Engineer: A phenylalanine on a helix of corrinoid adenosyltransferase, our target, marks the site covered by this 73-residue minibinder.

Target sequence: MSIITKTGDEGSTGLWSGERIGKDSPRVEAYGTIDELSSALGIARHLCIQDNVLCAIEYIQRLLFRVGGELASLGMPFDHPINEDDEKTIEEKTKELEIRIPIRSFVVPGMTGGSAALDLARTIARRAERRVVALSRIEHVSPVLMRALNRLSDYIYMLAREEEAAQGKLTFI

Starting binder sequence: DDEEIEYYFFNKFQVILDRFESDPEIREEIEEAYEEVIEYIEENEDDEDLEELIAFLRFIAKNLAFILELLDQ

A model of the two together, with the target as the first chain:
Amino acid sequence: MSIITKTGDEGSTGLWSGERIGKDSPRVEAYGTIDELSSALGIARHLCIQDNVLCAIEYIQRLLFRVGGELASLGMPFDHPINEDDEKTIEEKTKELEIRIPIRSFVVPGMTGGSAALDLARTIARRAERRVVALSRIEHVSPVLMRALNRLSDYIYMLAREEEAAQGKLTFI
Amino acid sequence: DDEEIEYYFFNKFQVILDRFESDPEIREEIEEAYEEVIEYIEENEDDEDLEELIAFLRFIAKNLAFILELLDQ
Repeated sequence: MSIITKTGDEGSTGLWSGERIGKDSPRVEAYGTIDELSSALGIARHLCIQDNVLCAIEYIQRLLFRVGGELASLGMPFDHPINEDDEKTIEEKTKELEIRIPIRSFVVPGMTGGSAALDLARTIARRAERRVVALSRIEHVSPVLMRALNRLSDYIYMLAREEEAAQGKLTFI
Repeated sequence: DDEEIEYYFFNKFQVILDRFESDPEIREEIEEAYEEVIEYIEENEDDEDLEELIAFLRFIAKNLAFILELLDQ
């Protein structure tokens, strides 16, 4: 840990809590967890076999470049912000899956290798959302980005179910 | 300074995001940006005063590597 004094006096590096946050700062945690999510989806991409699921994973990974960039850009211009069309697209794609795959009870997670990876990615997406909420308490974070990220975990959940259902593996408790 | 380095690499990343799906020559630029950011990380990663900057640069490097992987598909 740093030796930063809490006095904030002259010549000192000042109060550290906001100026010398290393790898565990809220900003670093937020875009670091987005990186982790993209990596988890990379694993899922190698394990899933349904074409529409694979296309969706790639769409999400491309979206995550922009999510991560926007989170990392705090105070710098960024030309690729998450917008309302992105949020709408995620919501519409999720609803399309919900109509095809009615979830009528608790689902047994991970009945295929691909769906197991997607279920893990969903838990990471939910953690990423919590990191972004924590960041939003000290920095401005776009409400559109936060809503899109919130919807993304539901989309990943339904992609896991699509992967299972198309293979006859979707299992309810 | 740290802000200038962040700005430099972030702007390279933005240019790549804007172009990577439409510019057939972008791969070389991505590879050059990746090598440059990795070199900076390697030269500075042991400096505890730069921990947040290095974390940011590792994020940039990982995303450039992912873009290169997508282009290989």

Analyst: That is the target's F65. The binder's helix 1 runs from there along the target's M76 to H80 loop, while helix 3 faces the target's Y31, D35 and F65. Every structure and binding effect here comes from computation, with nothing measured.

Engineer: The first round changes D to P at position 18, where the binder's helix 1 rests against target H80. Is that a stronger or weaker binder than the start, our reference?

Analyst: A much weaker one, as predicted. No reliable bound structure emerges. Proline may disturb the helix, or losing aspartate may itself matter.

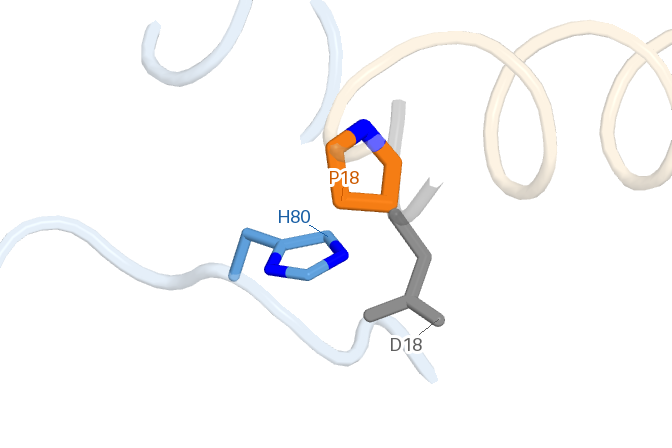
D to P at position 18 near target H80, with the old side chain gray, the new one orange and target residues blue. Here and below, any dashes link polar atoms that lie close in one sampled model; the text follows the consensus of the predictions, so the two can differ.

Engineer: How does affinity change with D to L at position 18, beside the same histidine?

Analyst: Predicted affinity falls sharply, again without a dependable pose. Leucine suits helices, so the shared problem is probably the missing aspartate, though its contact doesn't explain why.

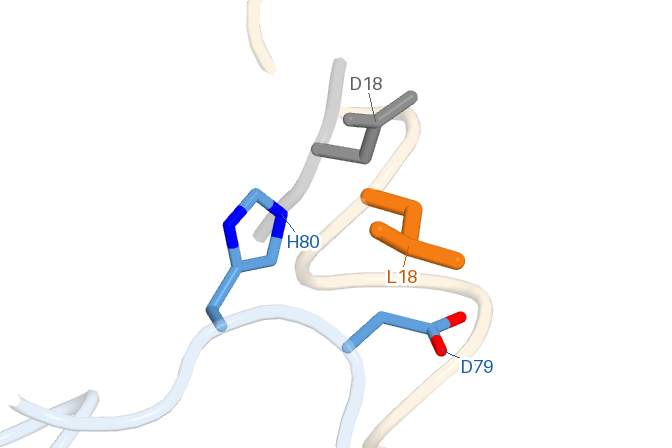
D to L at position 18, with target D79 and H80.

Engineer: Binder Y7, in helix 1, leans on target M76. What does Y to E at position 7 do to complex formation?

Analyst: It is predicted to leave it about the same. Glutamate only grazes M76, suggesting that the ring's packing is dispensable. The reference keeps tyrosine.

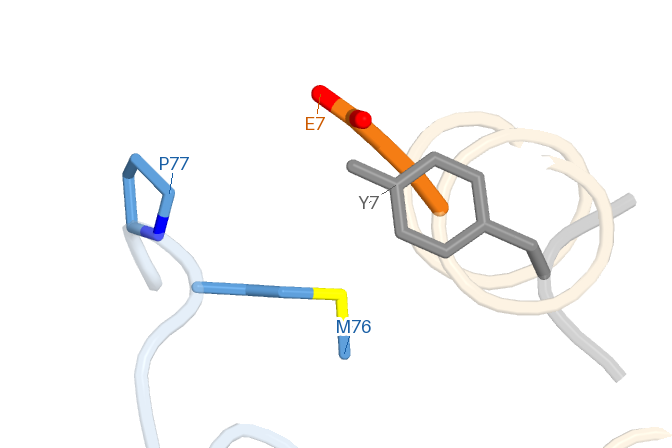
Y to E at position 7, with target M76 and P77.

Engineer: One turn along, binder F10 nestles among target G69, S73, M76 and F78. What is expected from F to E at position 10?

Analyst: Binding is likely severely impaired relative to the reference, and the binder's placement becomes uncertain. Burying a charge in this largely nonpolar patch is probably costly.

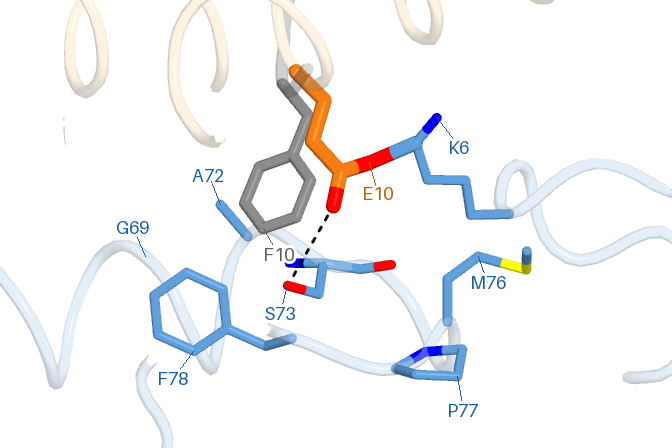
F to E at position 10, with target residues including G69, S73, M76 and F78.

Engineer: Next come E to Q at position 21, K to N at 62 and E to L at 69. The binder's loop residue E21 forms a salt bridge with target R62; in helix 3, K62 contacts target D35 and E69 skims target H46. Could these tighten the hold?

Analyst: No, the predicted hold is far looser, with no trustworthy pose. Removing charges complementary to the target may be responsible, but the mutations can't be separated.

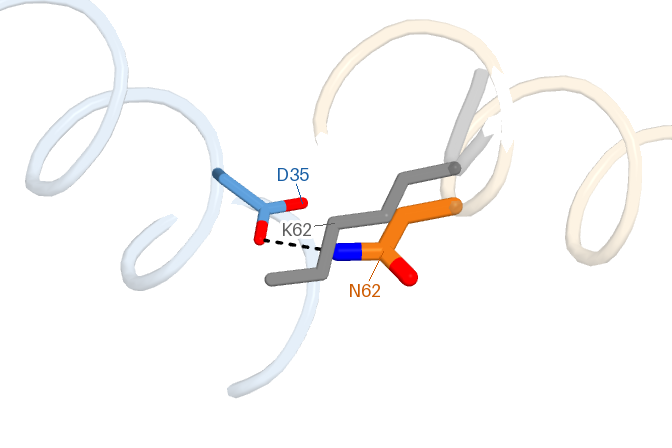
K to N at position 62, with target D35.

Engineer: Take E to K at positions 21 and 52, with L to V at 70. Binder E21 pairs with target R62. In helix 3, E52 pairs with target R27 and touches V28, while L70 lies against target R62 and F65. Is this bad news for binding?

Analyst: Yes, very bad news in the prediction, which finds no settled complex. The lysines may repel the target's arginines, and valine has less reach. The start remains the reference.

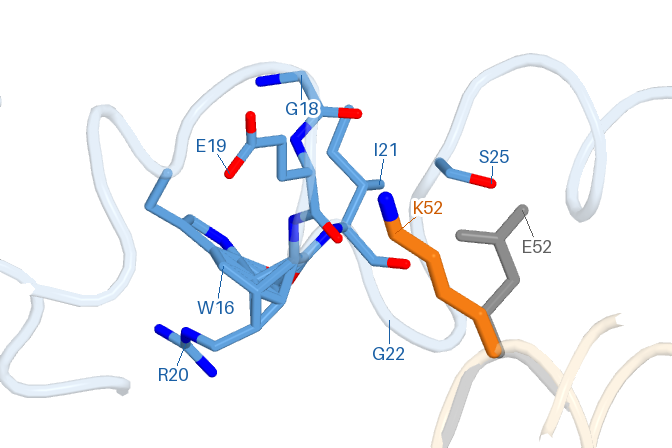
E to K at position 52, overlaid on the earlier design's pose, with target residues including R20, I21, G22 and S25.

Engineer: Binder N63, in helix 3, hydrogen-bonds to target D35 and contacts F65. Does N to Q at position 63 make a stronger or weaker binder?

Analyst: A stronger one by prediction, and it becomes the reference. Glutamine only brushes those residues and binder F59 loses contact with target G69, but binder K62 gains a salt bridge to D35. The benefit may therefore come through a neighbour.

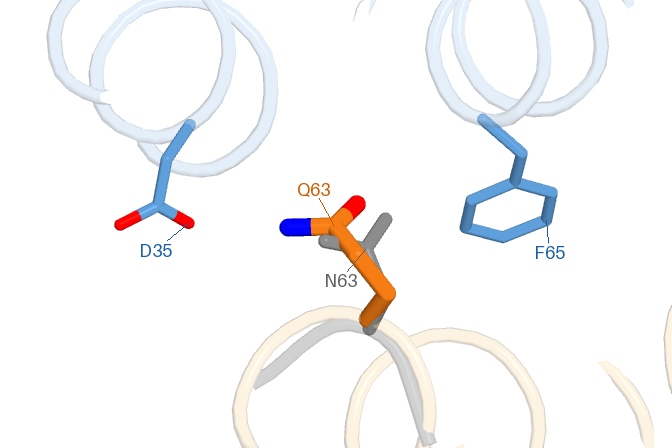
N to Q at position 63, with target D35 and F65.

Engineer: On the same helix, F59 sits against target Y31, D35, G68 and A72. How does affinity respond to F to L at position 59?

Analyst: Predicted affinity drops steeply, and no clear pose remains. Small glycine and alanine residues plausibly leave a hollow that a broad ring fills better than leucine.

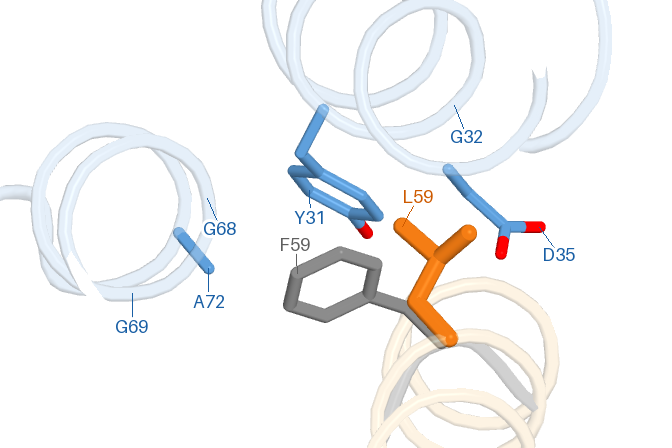
F to L at position 59, overlaid on the earlier design's pose, with target residues including Y31, D35, G68 and A72.

Engineer: Further along helix 3, F66 covers target S38, S39 and F65. How does F to M at position 66 affect complex formation?

Analyst: It is predicted to be favoured, so methionine carries forward. It retains S38 and F65, while binder Q63 settles against F65 and binder L70 leaves target R62. A flexible chain may fit this partly polar surface better than a rigid ring.

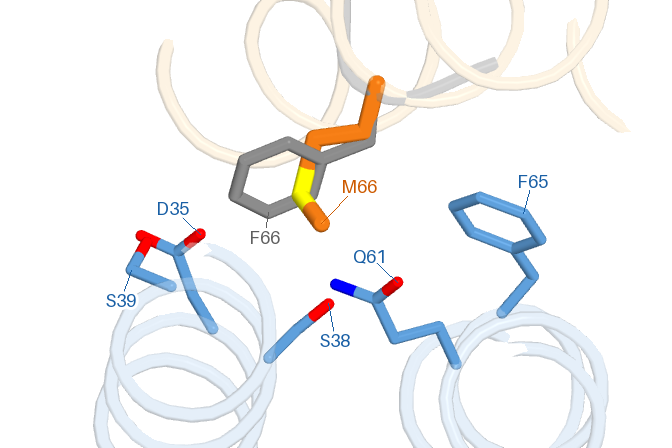
F to M at position 66, with target residues including S38, S39 and F65.

Engineer: In helix 1, binder Q14 hydrogen-bonds to the target backbone at P77 and D79, touches F78 and has a backbone hydrogen bond with H80. What is expected from Q to L at position 14?

Analyst: Binding is likely greatly impaired. Leucine keeps the F78 contact, but the hydrogen bonds disappear. This target loop appears to need a polar partner for its backbone.

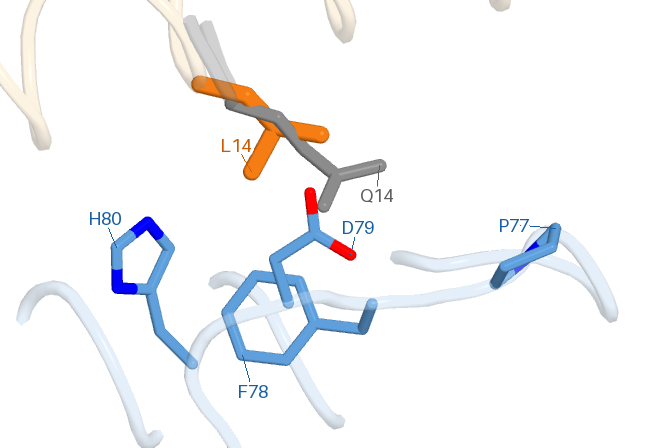
Q to L at position 14, with target P77, F78, D79 and H80.

Engineer: Now M to R at position 66 comes with L to M at 70. Binder M66 touches target S38 and F65, and binder L70 touches target E58 and F65. Could the pair give a tighter hold?

Analyst: Yes, the modelled hold is tighter, making this the reference. Arginine keeps that packing, forms a salt bridge with target D35, and hydrogen-bonds to its backbone and to S39. Methionine adds target R62. Binder Q63 also gains a hydrogen bond to D35, and binder E51 a salt bridge to target K23. Arginine plausibly suits a nonpolar surface ending at an acid, though neither mutation is isolated.

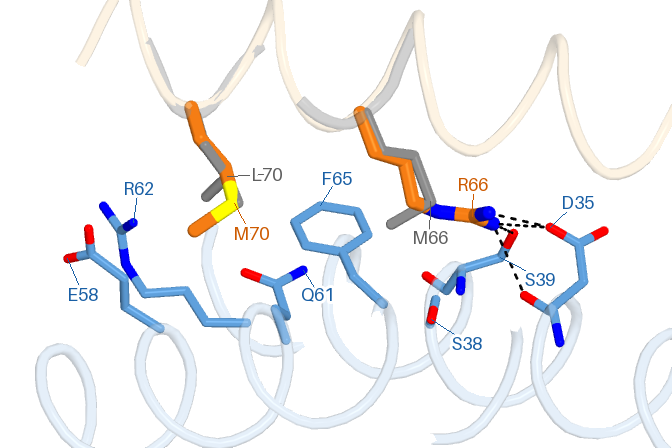
M to R at position 66 and L to M at 70, with target residues including D35, S39, R62 and F65.

Engineer: Binder F10 still meets target G69, S73, M76 and F78. Is F to Y at position 10 bad news?

Analyst: Yes, predicted binding is weaker. Tyrosine keeps those contacts and hydrogen-bonds to the G69 backbone, while binder K62 loses its packing against target D35. The new bond may not repay the cost of accommodating a hydroxyl and removing it from water.

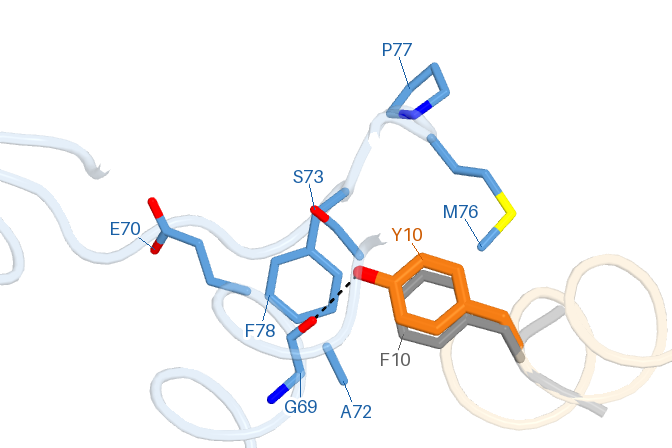
F to Y at position 10, with target residues including G69, S73, M76 and F78.

Engineer: Binder L17, in helix 1, lies among target F65, F78 and H80. Is the binder stronger or weaker with L to N at position 17?

Analyst: Far weaker, as computed, with no convincing bound arrangement. A polar amide is probably a poor substitute for leucine between these aromatic rings.

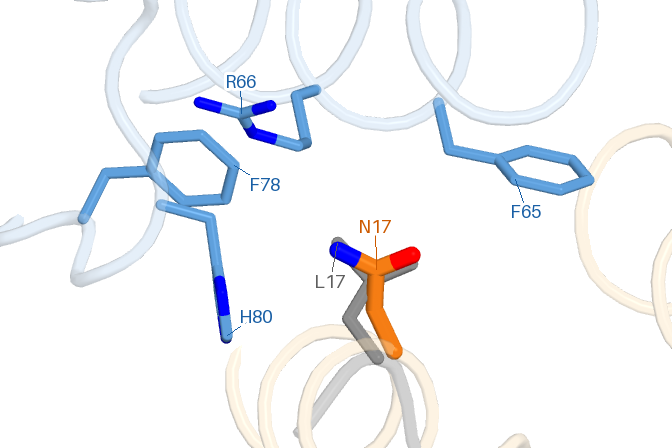
L to N at position 17, overlaid on the earlier design's pose, with target F65, R66, F78 and H80.

Engineer: What happens to affinity with F to Q at position 10 and A to I at 55? Binder F10 occupies its patch by target M76 and F78, while A55, in helix 3, hardly reaches target V28 and Y31.

Analyst: Predicted affinity falls. Glutamine hydrogen-bonds to target S73 and the P77 backbone but gives up G69 and F78. Isoleucine meets target K23 and V28. Lost nonpolar packing at position 10 may outweigh these gains, although isoleucine could share the blame.

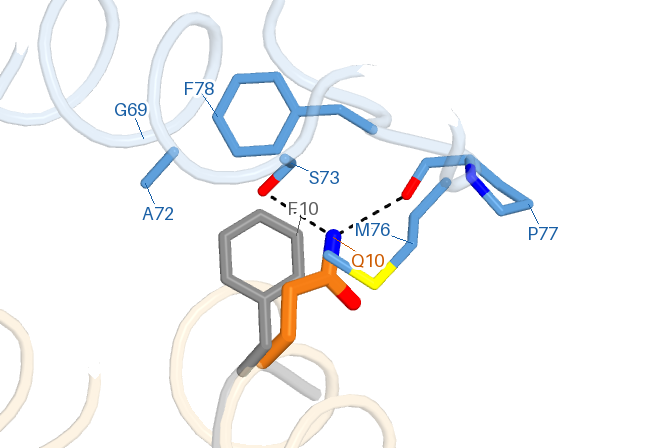
F to Q at position 10, with target residues including S73, M76, P77 and F78.

Engineer: Consider F to L at position 20, E to N at 52 and R to K at 66. The binder's loop residue F20 touches target F65, its E52 now touches target I21 and V28, and its R66 engages target D35, S38, S39 and F65. How does complex formation fare?

Analyst: It is predicted to be disfavoured. Lysine preserves arginine's interactions, but leucine and asparagine make only glancing contacts. Binder E51 loses target K23, and binder D18 gains a hydrogen bond to target H80 while nearing the like-charged D79. Thinner packing at positions 20 and 52 is a plausible, unproven cause.

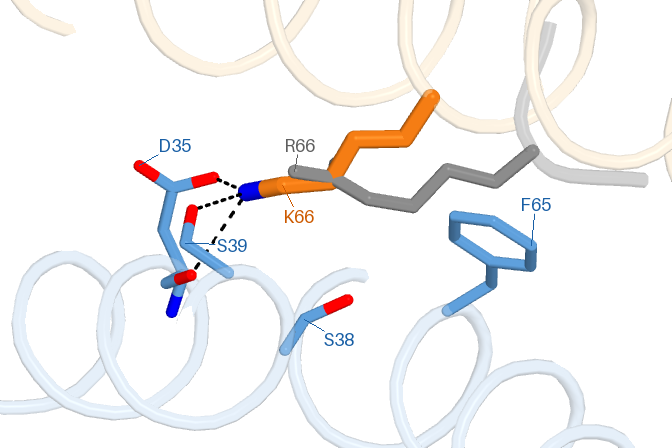
R to K at position 66, with target D35, S38, S39 and F65.

Engineer: This round changes helix 1: F to M at position 10, F to Y at 13 and Q to N at 14. Binder F10 contacts target G69, S73, M76 and F78; binder F13 skims target F65 and G69; binder Q14 bonds to the target loop's backbone. What is expected?

Analyst: Binding is likely improved relative to the reference, and all three mutations are kept. Methionine fits against target A72, S73, M76 and F78. Tyrosine hydrogen-bonds to the target's F65 backbone and presses on F65, G69 and F78. Asparagine preserves the bonds to target P77 and D79. Binder E6 gains a salt bridge to target R27, while binder E51 loses its bridge to target K23. The side chains may fit better together, but none earns individual credit.

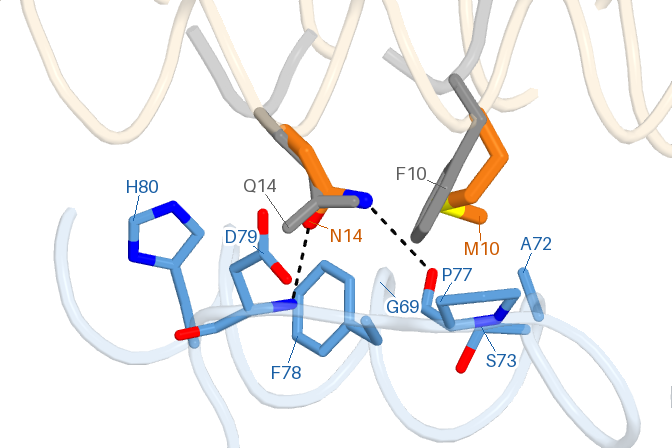
F to M at position 10 and Q to N at 14, with target residues including A72, S73, P77, F78 and D79.

Engineer: Which design comes out best overall?

Analyst: That last one, predicted to bind far better than the start. It carries M10, Y13, N14, Q63, R66 and M70.

Final binder sequence: DDEEIEYYFMNKYNVILDRFESDPEIREEIEEAYEEVIEYIEENEDDEDLEELIAFLRFIAKQLARILEMLDQ

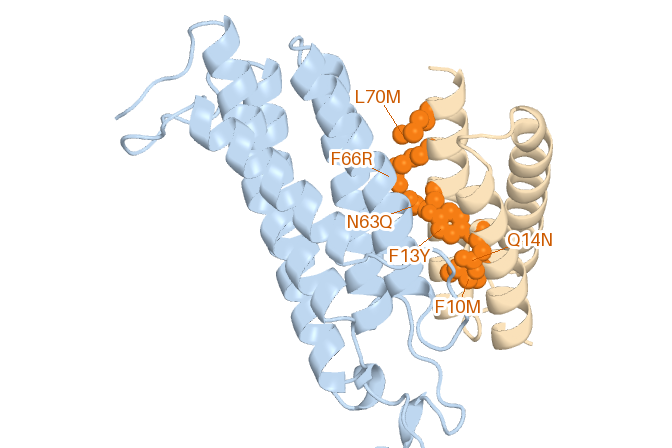
The final complex, with the target pale blue, the binder pale orange and side chains that differ from the start as orange spheres.

Engineer: What does this target want from a binder?

Analyst: The predictions favour nonpolar packing around the target's F65 and F78, bordered by specific polar contacts. On binder helix 1, that means a nonpolar side chain at 10, leucine at 17 and an amide at 14 for the target loop's backbone, with tyrosine at 13 in the best combination. On helix 3, they favour an aromatic ring at 59, glutamine at 63 and positive charges at 62 and 66 near target D35, alongside methionine at 70. Support for the last three comes from combined mutations.

They argue against replacing the binder's D18, shrinking its F59, making position 14 nonpolar or putting polar groups at 10 or 17. More tentatively, they favour keeping acids at 21 and 52, opposite the target's arginines.